Student: What chemical problem does this site pose?

Tutor: The target is the bacterial sulfur carrier protein ThiS, which supplies sulfur for making the thiazole part of thiamine. The face in question mixes greasy valine and isoleucine side chains with acidic glutamates, and arginines lie nearby. A binder must cover the greasy parts without leaving charges badly matched. Ours is a nanobody, a single antibody domain that binds mainly through three loops, CDR1 to CDR3.

Student: Here are the sequences, each numbered sequentially from its first residue.
Target, ThiS: MISLTVNGRNLQFDEELSGSQLLEKLDRNAKTLVIEHNGKIIPVAEFLESMVRDGDELELVTLVGGG
Starting nanobody: QVQLQESGGGLVQAGGSLRLSCAASGSIVSKSSTTWYRQAPGKQREWVATMMRSGNAYYASSVEGRFTLSRDNAKNTVYLQMNSLKPEDTAVYYCNLLLDDKQYWGQGTQVTVSS

Backbone model:
Amino acid sequence: MISLTVNGRNLQFDEELSGSQLLEKLDRNAKTLVIEHNGKIIPVAEFLESMVRDGDELELVTLVGGG
Amino acid sequence: QVQLQESGGGLVQAGGSLRLSCAASGSIVSKSSTTWYRQAPGKQREWVATMMRSGNAYYASSVEGRFTLSRDNAKNTVYLQMNSLKPEDTAVYYCNLLLDDKQYWGQGTQVTVSS
């Protein structure tokens, strides 16, 4: 079981998951996000392939309009 | 309820500077991320810059190096300092605040940059 902070809210999952698995579980569209993972803004493509682990802090900001 | 008020827009000559403010009702700026968008007549709304809840800032390539985000948590205000303004920066600027997965919008403030 892991605990994450996403946009200031605590979420729990049974095990570590990839960035793509997390976005799928949160029903988020990767094409419209700016992502900060543990204080570092990273490209969505990099995040999708990375692992999210216990204690990770994520900020997911949806861009509105063109981007 | 969260209310946002943008201010600081106006008319300025190319090369000039403006500072936009986005003031929030209540002590929420330190707990939220804030995004500036802009929209020129006949164009799609464009992302300009985001200050993450952590305080880290991220900018569109068209404004990076010229625009700077800052915040004053005691005043519940996020600032967008716009330097080296160009006519193509002319737009209505909107602030958006993300708190607990809810988005709040201000009314917009007009920025006009004359050549």

Tutor: That nanobody is the first baseline, and its predicted placement on ThiS is unreliable. Structures and outcomes alike are computed, not measured: each effect comes from comparing how a structure prediction model rates the interfaces. Whether any of these designs really binds is unknown.

Student: The first round is Met52His, in CDR2. What does it do?

Tutor: It is predicted to destabilize the complex, so Met52 stays. Neither side chain is placed reliably against ThiS, so no contact explains the result. One inference is that histidine, being more polar than methionine, suits a greasy surface less well.

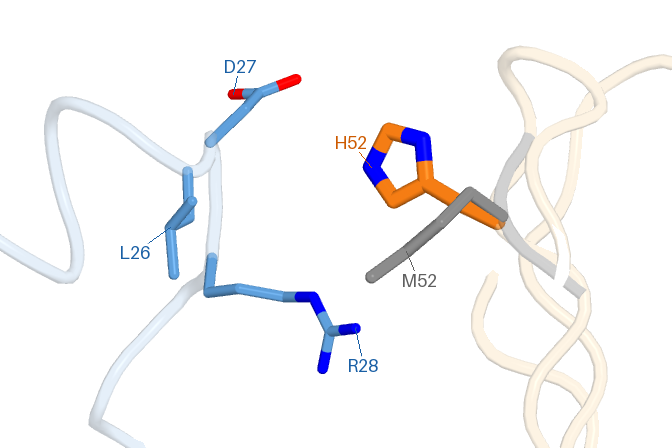
Met52His near Leu26, Asp27 and Arg28 of the target, with the old side chain in gray, the new one in orange and the target's residues in blue. Dashes in these pictures mark polar contacts in a single prediction; a bond that most other predictions lack is treated as absent in the text.

Student: Next to it in CDR2 is Arg53. What about Arg53His?

Tutor: This change is computed to be unfavorable, and the baseline is unchanged. Again, the model settles on no dependable contacts before or after. Arginine carries a full positive charge while histidine is often neutral, so a weaker attraction to the target's acidic groups may be the cost.

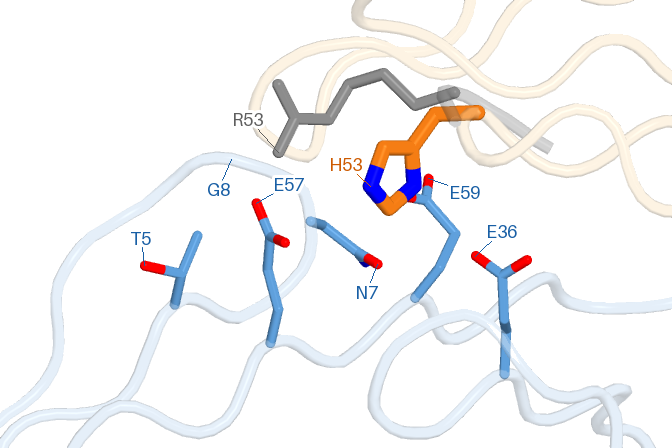
Arg53His, drawn with target residues Asn7, Glu36 and Glu59 among its neighbors.

Student: Moving to CDR3, how does Leu98Phe fare?

Tutor: It is predicted to be neutral, and Leu98 is kept. Phe98 does rest against the target's Val61, whereas Leu98 has no reliably modelled contact. That contact alone brings no clear predicted gain.

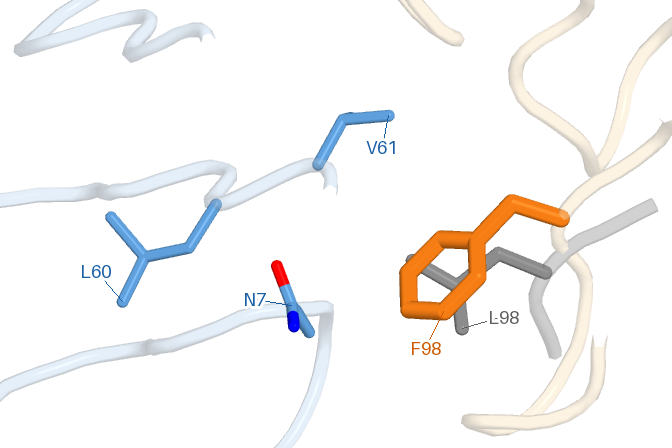
Leu98Phe beside Asn7, Leu60 and Val61 of the target.

Student: This round has two changes in CDR2: Thr50Trp + Met52His.

Tutor: The pair is predicted to be deleterious, so neither is carried forward. Both positions lack a trustworthy placement before and after. Met52His is also unfavorable by itself, so this round can't tell us what Trp50 contributes.

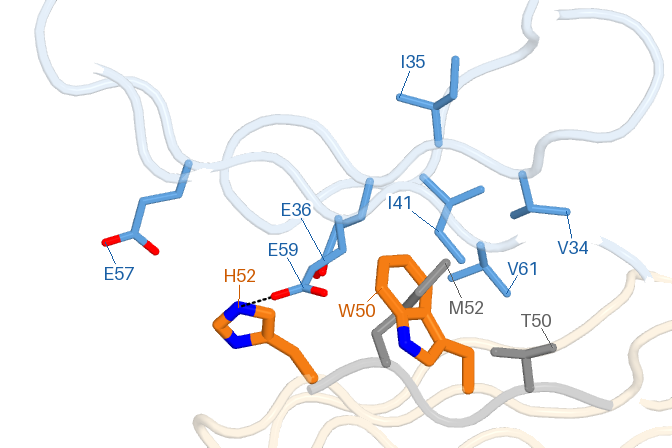
Thr50Trp + Met52His, with target residues Val34, Glu36, Ile41 and Val61 among those drawn.

Student: And Asn56Tyr, further along CDR2?

Tutor: Predicted to be damaging, so Asn56 remains. The modelled contacts are too uncertain to explain why. Tyrosine is much bulkier than asparagine, and crowding is one possible reason.

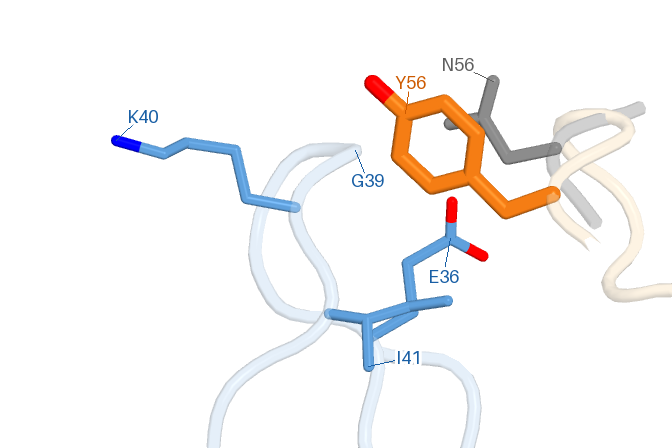
Asn56Tyr near Glu36, Gly39, Lys40 and Ile41 of the target.

Student: Back at position 52, what does Met52Phe do?

Tutor: Met52Phe is predicted to stabilize the complex, and it becomes the new baseline. Met52 had no dependable contacts, but Phe52 is modelled against the target's Val34, Glu36, Ile41, Glu59 and Val61. The likely reason is that a large, greasy aromatic ring suits a patch rich in aliphatic side chains.

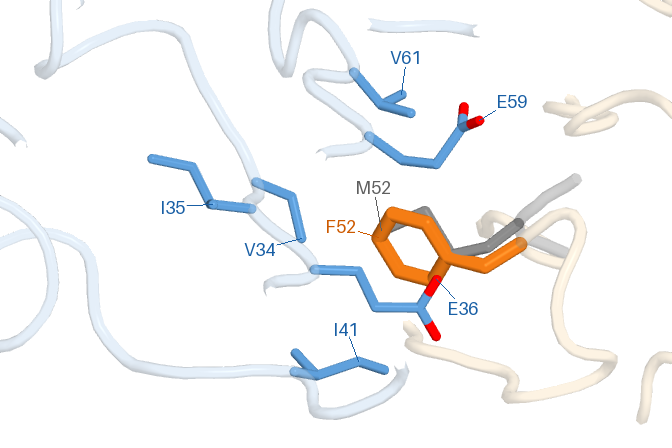
Met52Phe with target residues Val34, Glu36, Ile41, Glu59 and Val61.

Student: With Phe52 in place, the next round joins two loops: Tyr58Leu in CDR2 + Leu98Phe in CDR3.

Tutor: Together they are computed to be favorable, and both join the baseline. Leu58 keeps Tyr58's contacts with the target's Val34 and Ile41. At 98, the contact moves from Asn7 to Val61 and Thr62.

Student: So is Phe98 responsible?

Tutor: We can't say. Leu98Phe was neutral alone, but on an earlier baseline, and Tyr58Leu is never tested alone. Other contacts shift too: the binder's Ser33 gives up a hydrogen bond to Glu59 and rests on Val61, while its Tyr37 now hydrogen-bonds to the backbone of Val64 instead of Thr62.

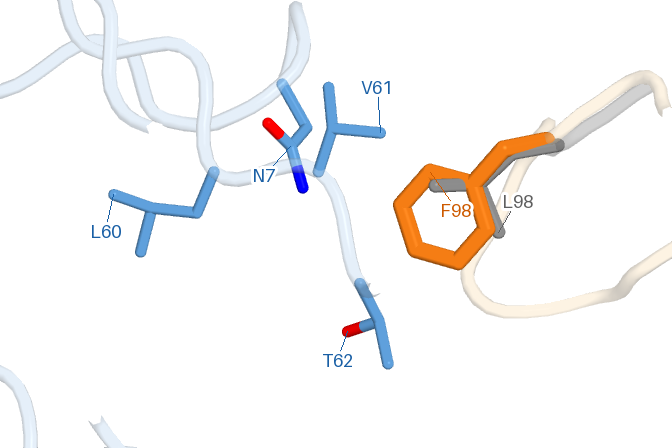
The Leu98Phe part of the paired change, near Asn7, Val61 and Thr62 of the target.

Student: What if the ring at 52 is replaced by something small and polar, Phe52Ser?

Tutor: That is predicted to strongly destabilize the complex, so Phe52 stays. Phe52 touches Val34, Ile35, Glu36, Ile41, Glu59 and Val61 on the target; Ser52 keeps only a hydrogen bond to Glu36. One polar contact probably can't repay the loss of so much greasy contact.

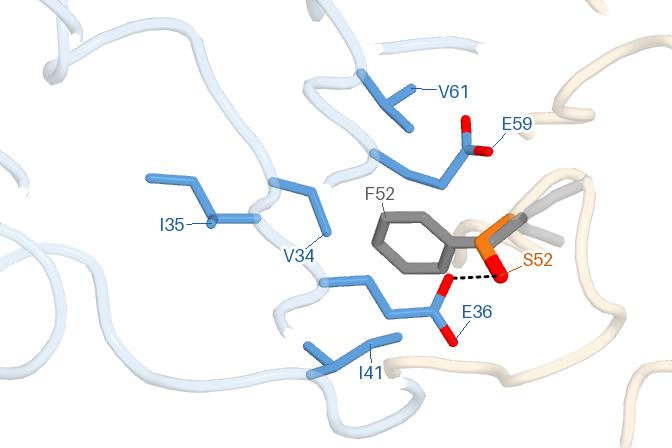
Phe52Ser with target residues Val34, Glu36, Ile41 and Val61 among those drawn.

Student: Then a side chain that is greasy but not aromatic: Phe52Leu?

Tutor: Computed to be unfavorable, though less severely than serine, and the baseline holds. Leu52 still meets Val34, Glu36, Ile41 and Val61 but no longer reaches Ile35 or Glu59. Its smaller size likely leaves the patch less well covered.

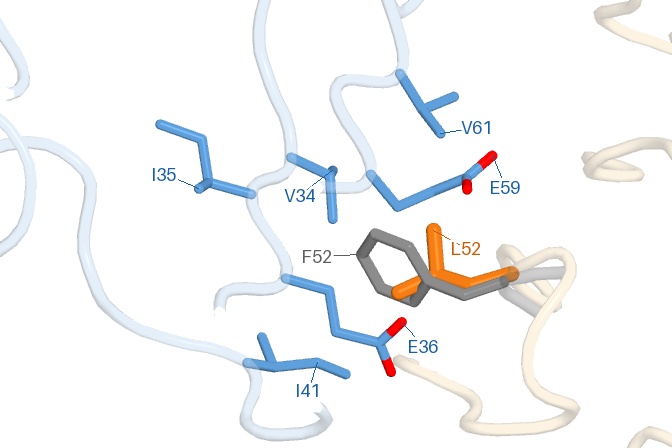
Phe52Leu against Val34, Ile35, Glu36, Ile41, Glu59 and Val61 of the target.

Student: In CDR1, what happens with Ser33Glu?

Tutor: It is predicted to be highly damaging, and Ser33 is retained. Both residues touch the target's Val61, but Glu33 also brings a negative charge close to the target's Glu59, and repulsion is the probable cause. Elsewhere, the binder's Asp101 loses its salt bridge with Arg28, and Gln103 its hydrogen bond to the backbone of Thr62.

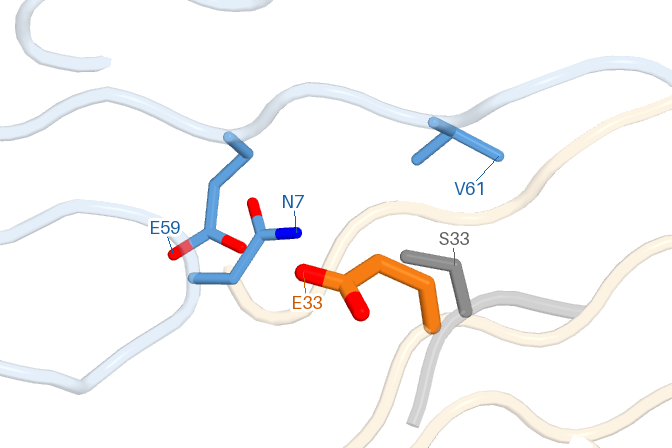
Ser33Glu near Asn7, Glu59 and Val61 of the target.

Student: And an acid at position 52, Phe52Glu?

Tutor: The model expects a strongly deleterious effect, so this change is dropped. Phe52's broad set of contacts gives way to a side chain with no reliable placement. A negative charge is likely a poor match for a patch that combines greasy residues with Glu36 and Glu59.

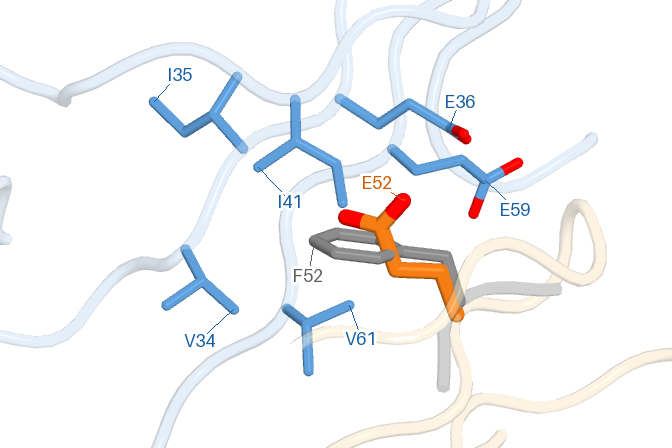
Phe52Glu laid onto the earlier design's pose, with Val34, Glu36, Ile41 and Glu59 among the target residues drawn.

Student: What about a larger aromatic there, Phe52Trp?

Tutor: Phe52Trp is predicted to destabilize the complex by a large margin, and Phe52 stays. The modelled contacts at 52 are no longer dependable. Tryptophan is aromatic too, so its extra bulk may be what doesn't fit.

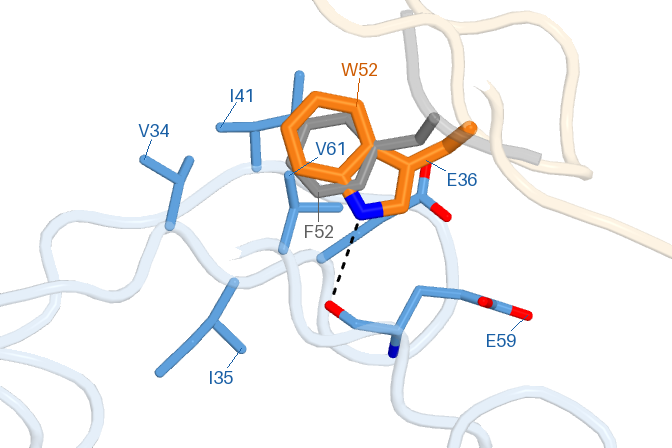
Phe52Trp near Val34, Ile35, Ile41 and Val61 of the target.

Student: Returning to CDR3, how does Gln103His do?

Tutor: It is predicted to be advantageous, and His103 enters the baseline. Gln103 hydrogen-bonds to the backbone of the target's Thr62 and touches Val64. His103 lacks that hydrogen bond but rests on both residues. Its aromatic ring perhaps makes better use of this spot.

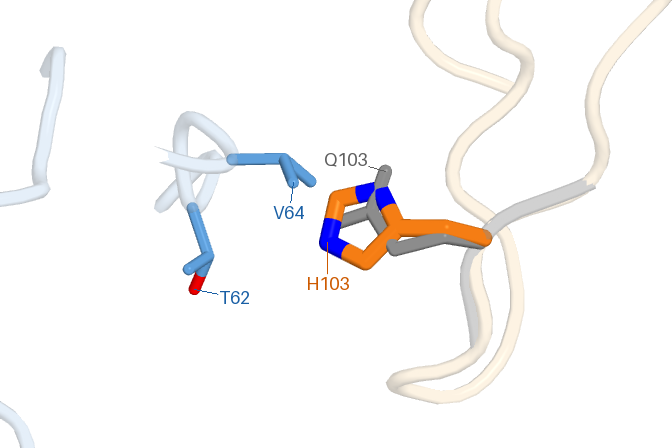
Gln103His beside Thr62 and Val64 of the target.

Student: In CDR1, what does Lys31Leu do?

Tutor: Lys31Leu is predicted to be tolerated, with no real gain, so Lys31 stays. Neither side chain has a lasting contact with ThiS, which fits the small effect. His103 does gain a hydrogen bond to the backbone of Thr62, yet the overall prediction hardly moves.

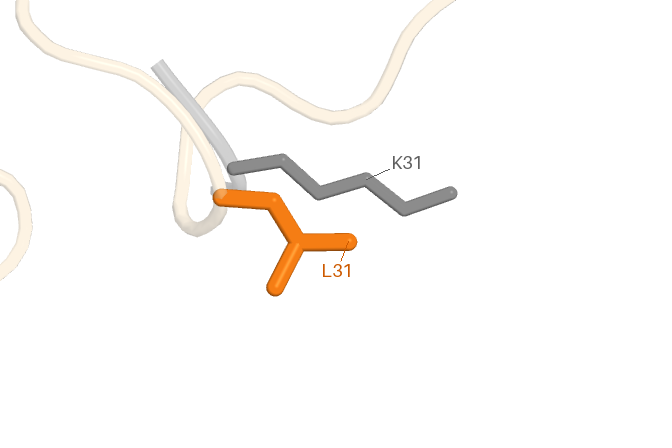
Lys31Leu, with no target residue close enough to be drawn.

Student: Two positions along, what about Ser33Asn?

Tutor: It is computed to be unfavorable, and the baseline is unchanged. Asn33 keeps the contact with Val61 and even adds a hydrogen bond to Glu59, so the contacts don't explain the loss. Asparagine's larger size may carry a cost here.

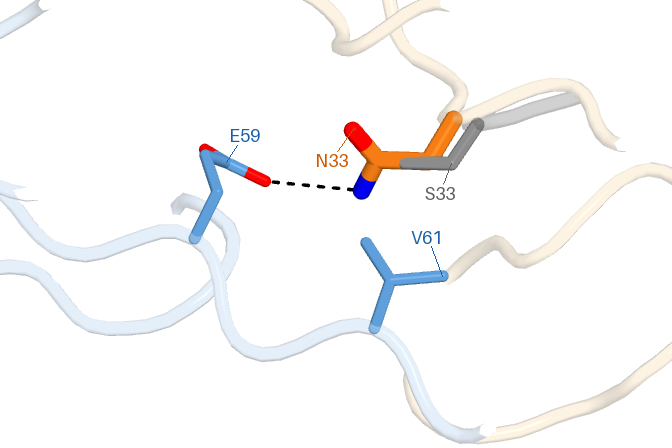
Ser33Asn near Glu59 and Val61 of the target.

Student: And trimming the same residue, Ser33Ala?

Tutor: Predicted to be neutral, so Ser33 remains. Both side chains rest on Val61. The serine hydroxyl apparently adds little in this baseline, where it makes no modelled hydrogen bond to ThiS.

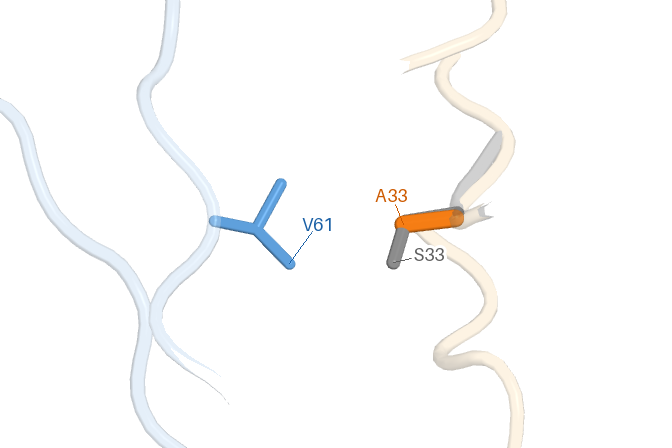
Ser33Ala against Val61 of the target.

Student: The last round pairs two CDR1 changes, Lys31Leu + Ser32Gly.

Tutor: Together they are predicted to destabilize the complex, so neither is adopted. Neither position touches ThiS steadily, and Arg53 even gains a hydrogen bond to the backbone of the target's Asn7. Since Lys31Leu alone is neutral, suspicion falls on Gly32 or on the combination; glycine's added flexibility is one possible reason.

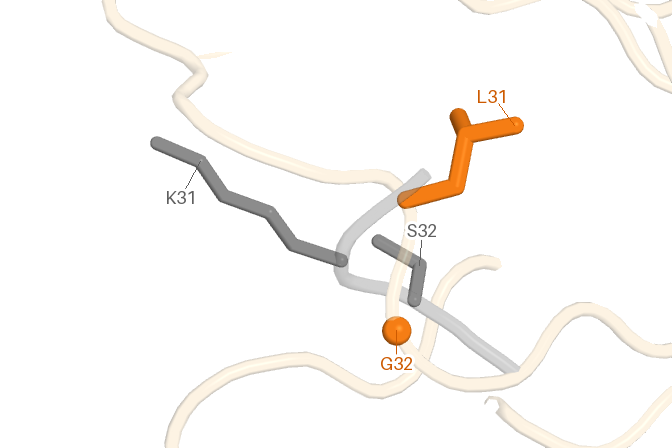
Lys31Leu + Ser32Gly, with no target residue close enough to be drawn.

Student: Which design comes out best?

Tutor: The one carrying Met52Phe, Tyr58Leu, Leu98Phe and Gln103His. It is predicted to be far better than the start, with moderate confidence in its modelled interface.
Final nanobody: QVQLQESGGGLVQAGGSLRLSCAASGSIVSKSSTTWYRQAPGKQREWVATMFRSGNALYASSVEGRFTLSRDNAKNTVYLQMNSLKPEDTAVYYCNLFLDDKHYWGQGTQVTVSS

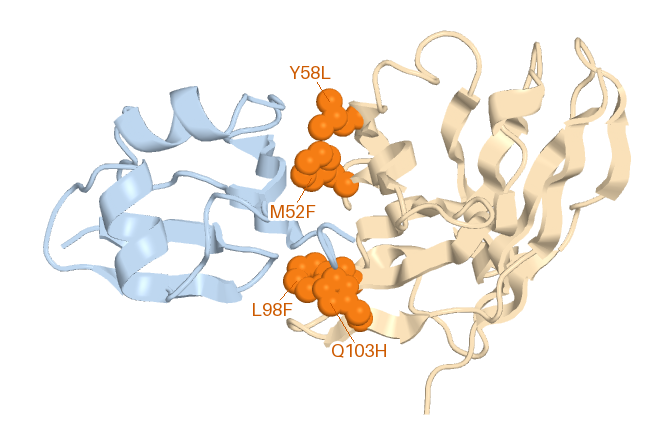
The whole final complex, with the target in pale blue, the binder in pale orange and the changed side chains as orange spheres.

Student: So what does this target want from a binder?

Tutor: Above all, the predictions favor phenylalanine at 52, covering Val34, Ile35, Ile41 and Val61 between Glu36 and Glu59. Leucine is poorer there, and serine, glutamate and tryptophan are much poorer. Histidine did badly too, though only in place of the original methionine.

At 33, they favor something small and uncharged: serine and alanine look equivalent, asparagine is worse, and glutamate, near Glu59, is much worse. At 103, histidine is preferred to glutamine beside Thr62 and Val64. Leu58 and Phe98 help as a pair, with the credit unresolved.

Around this greasy center, polar partners matter in the model. Arg53 forms a salt bridge with Glu59, and Asn56 hydrogen-bonds to Glu36 and to the backbone of Gly39. Replacing either was unfavorable, though only in the starting design. Asp100 and Asp101 pair with the target's Arg9 and Arg28, but no round changes them directly. So the predictions favor a well-sized greasy core, positive charge toward the glutamates and negative charge toward the arginines. They advise against acids near Glu36 and Glu59, and against assuming that a bigger ring or an extra hydrogen bond must help.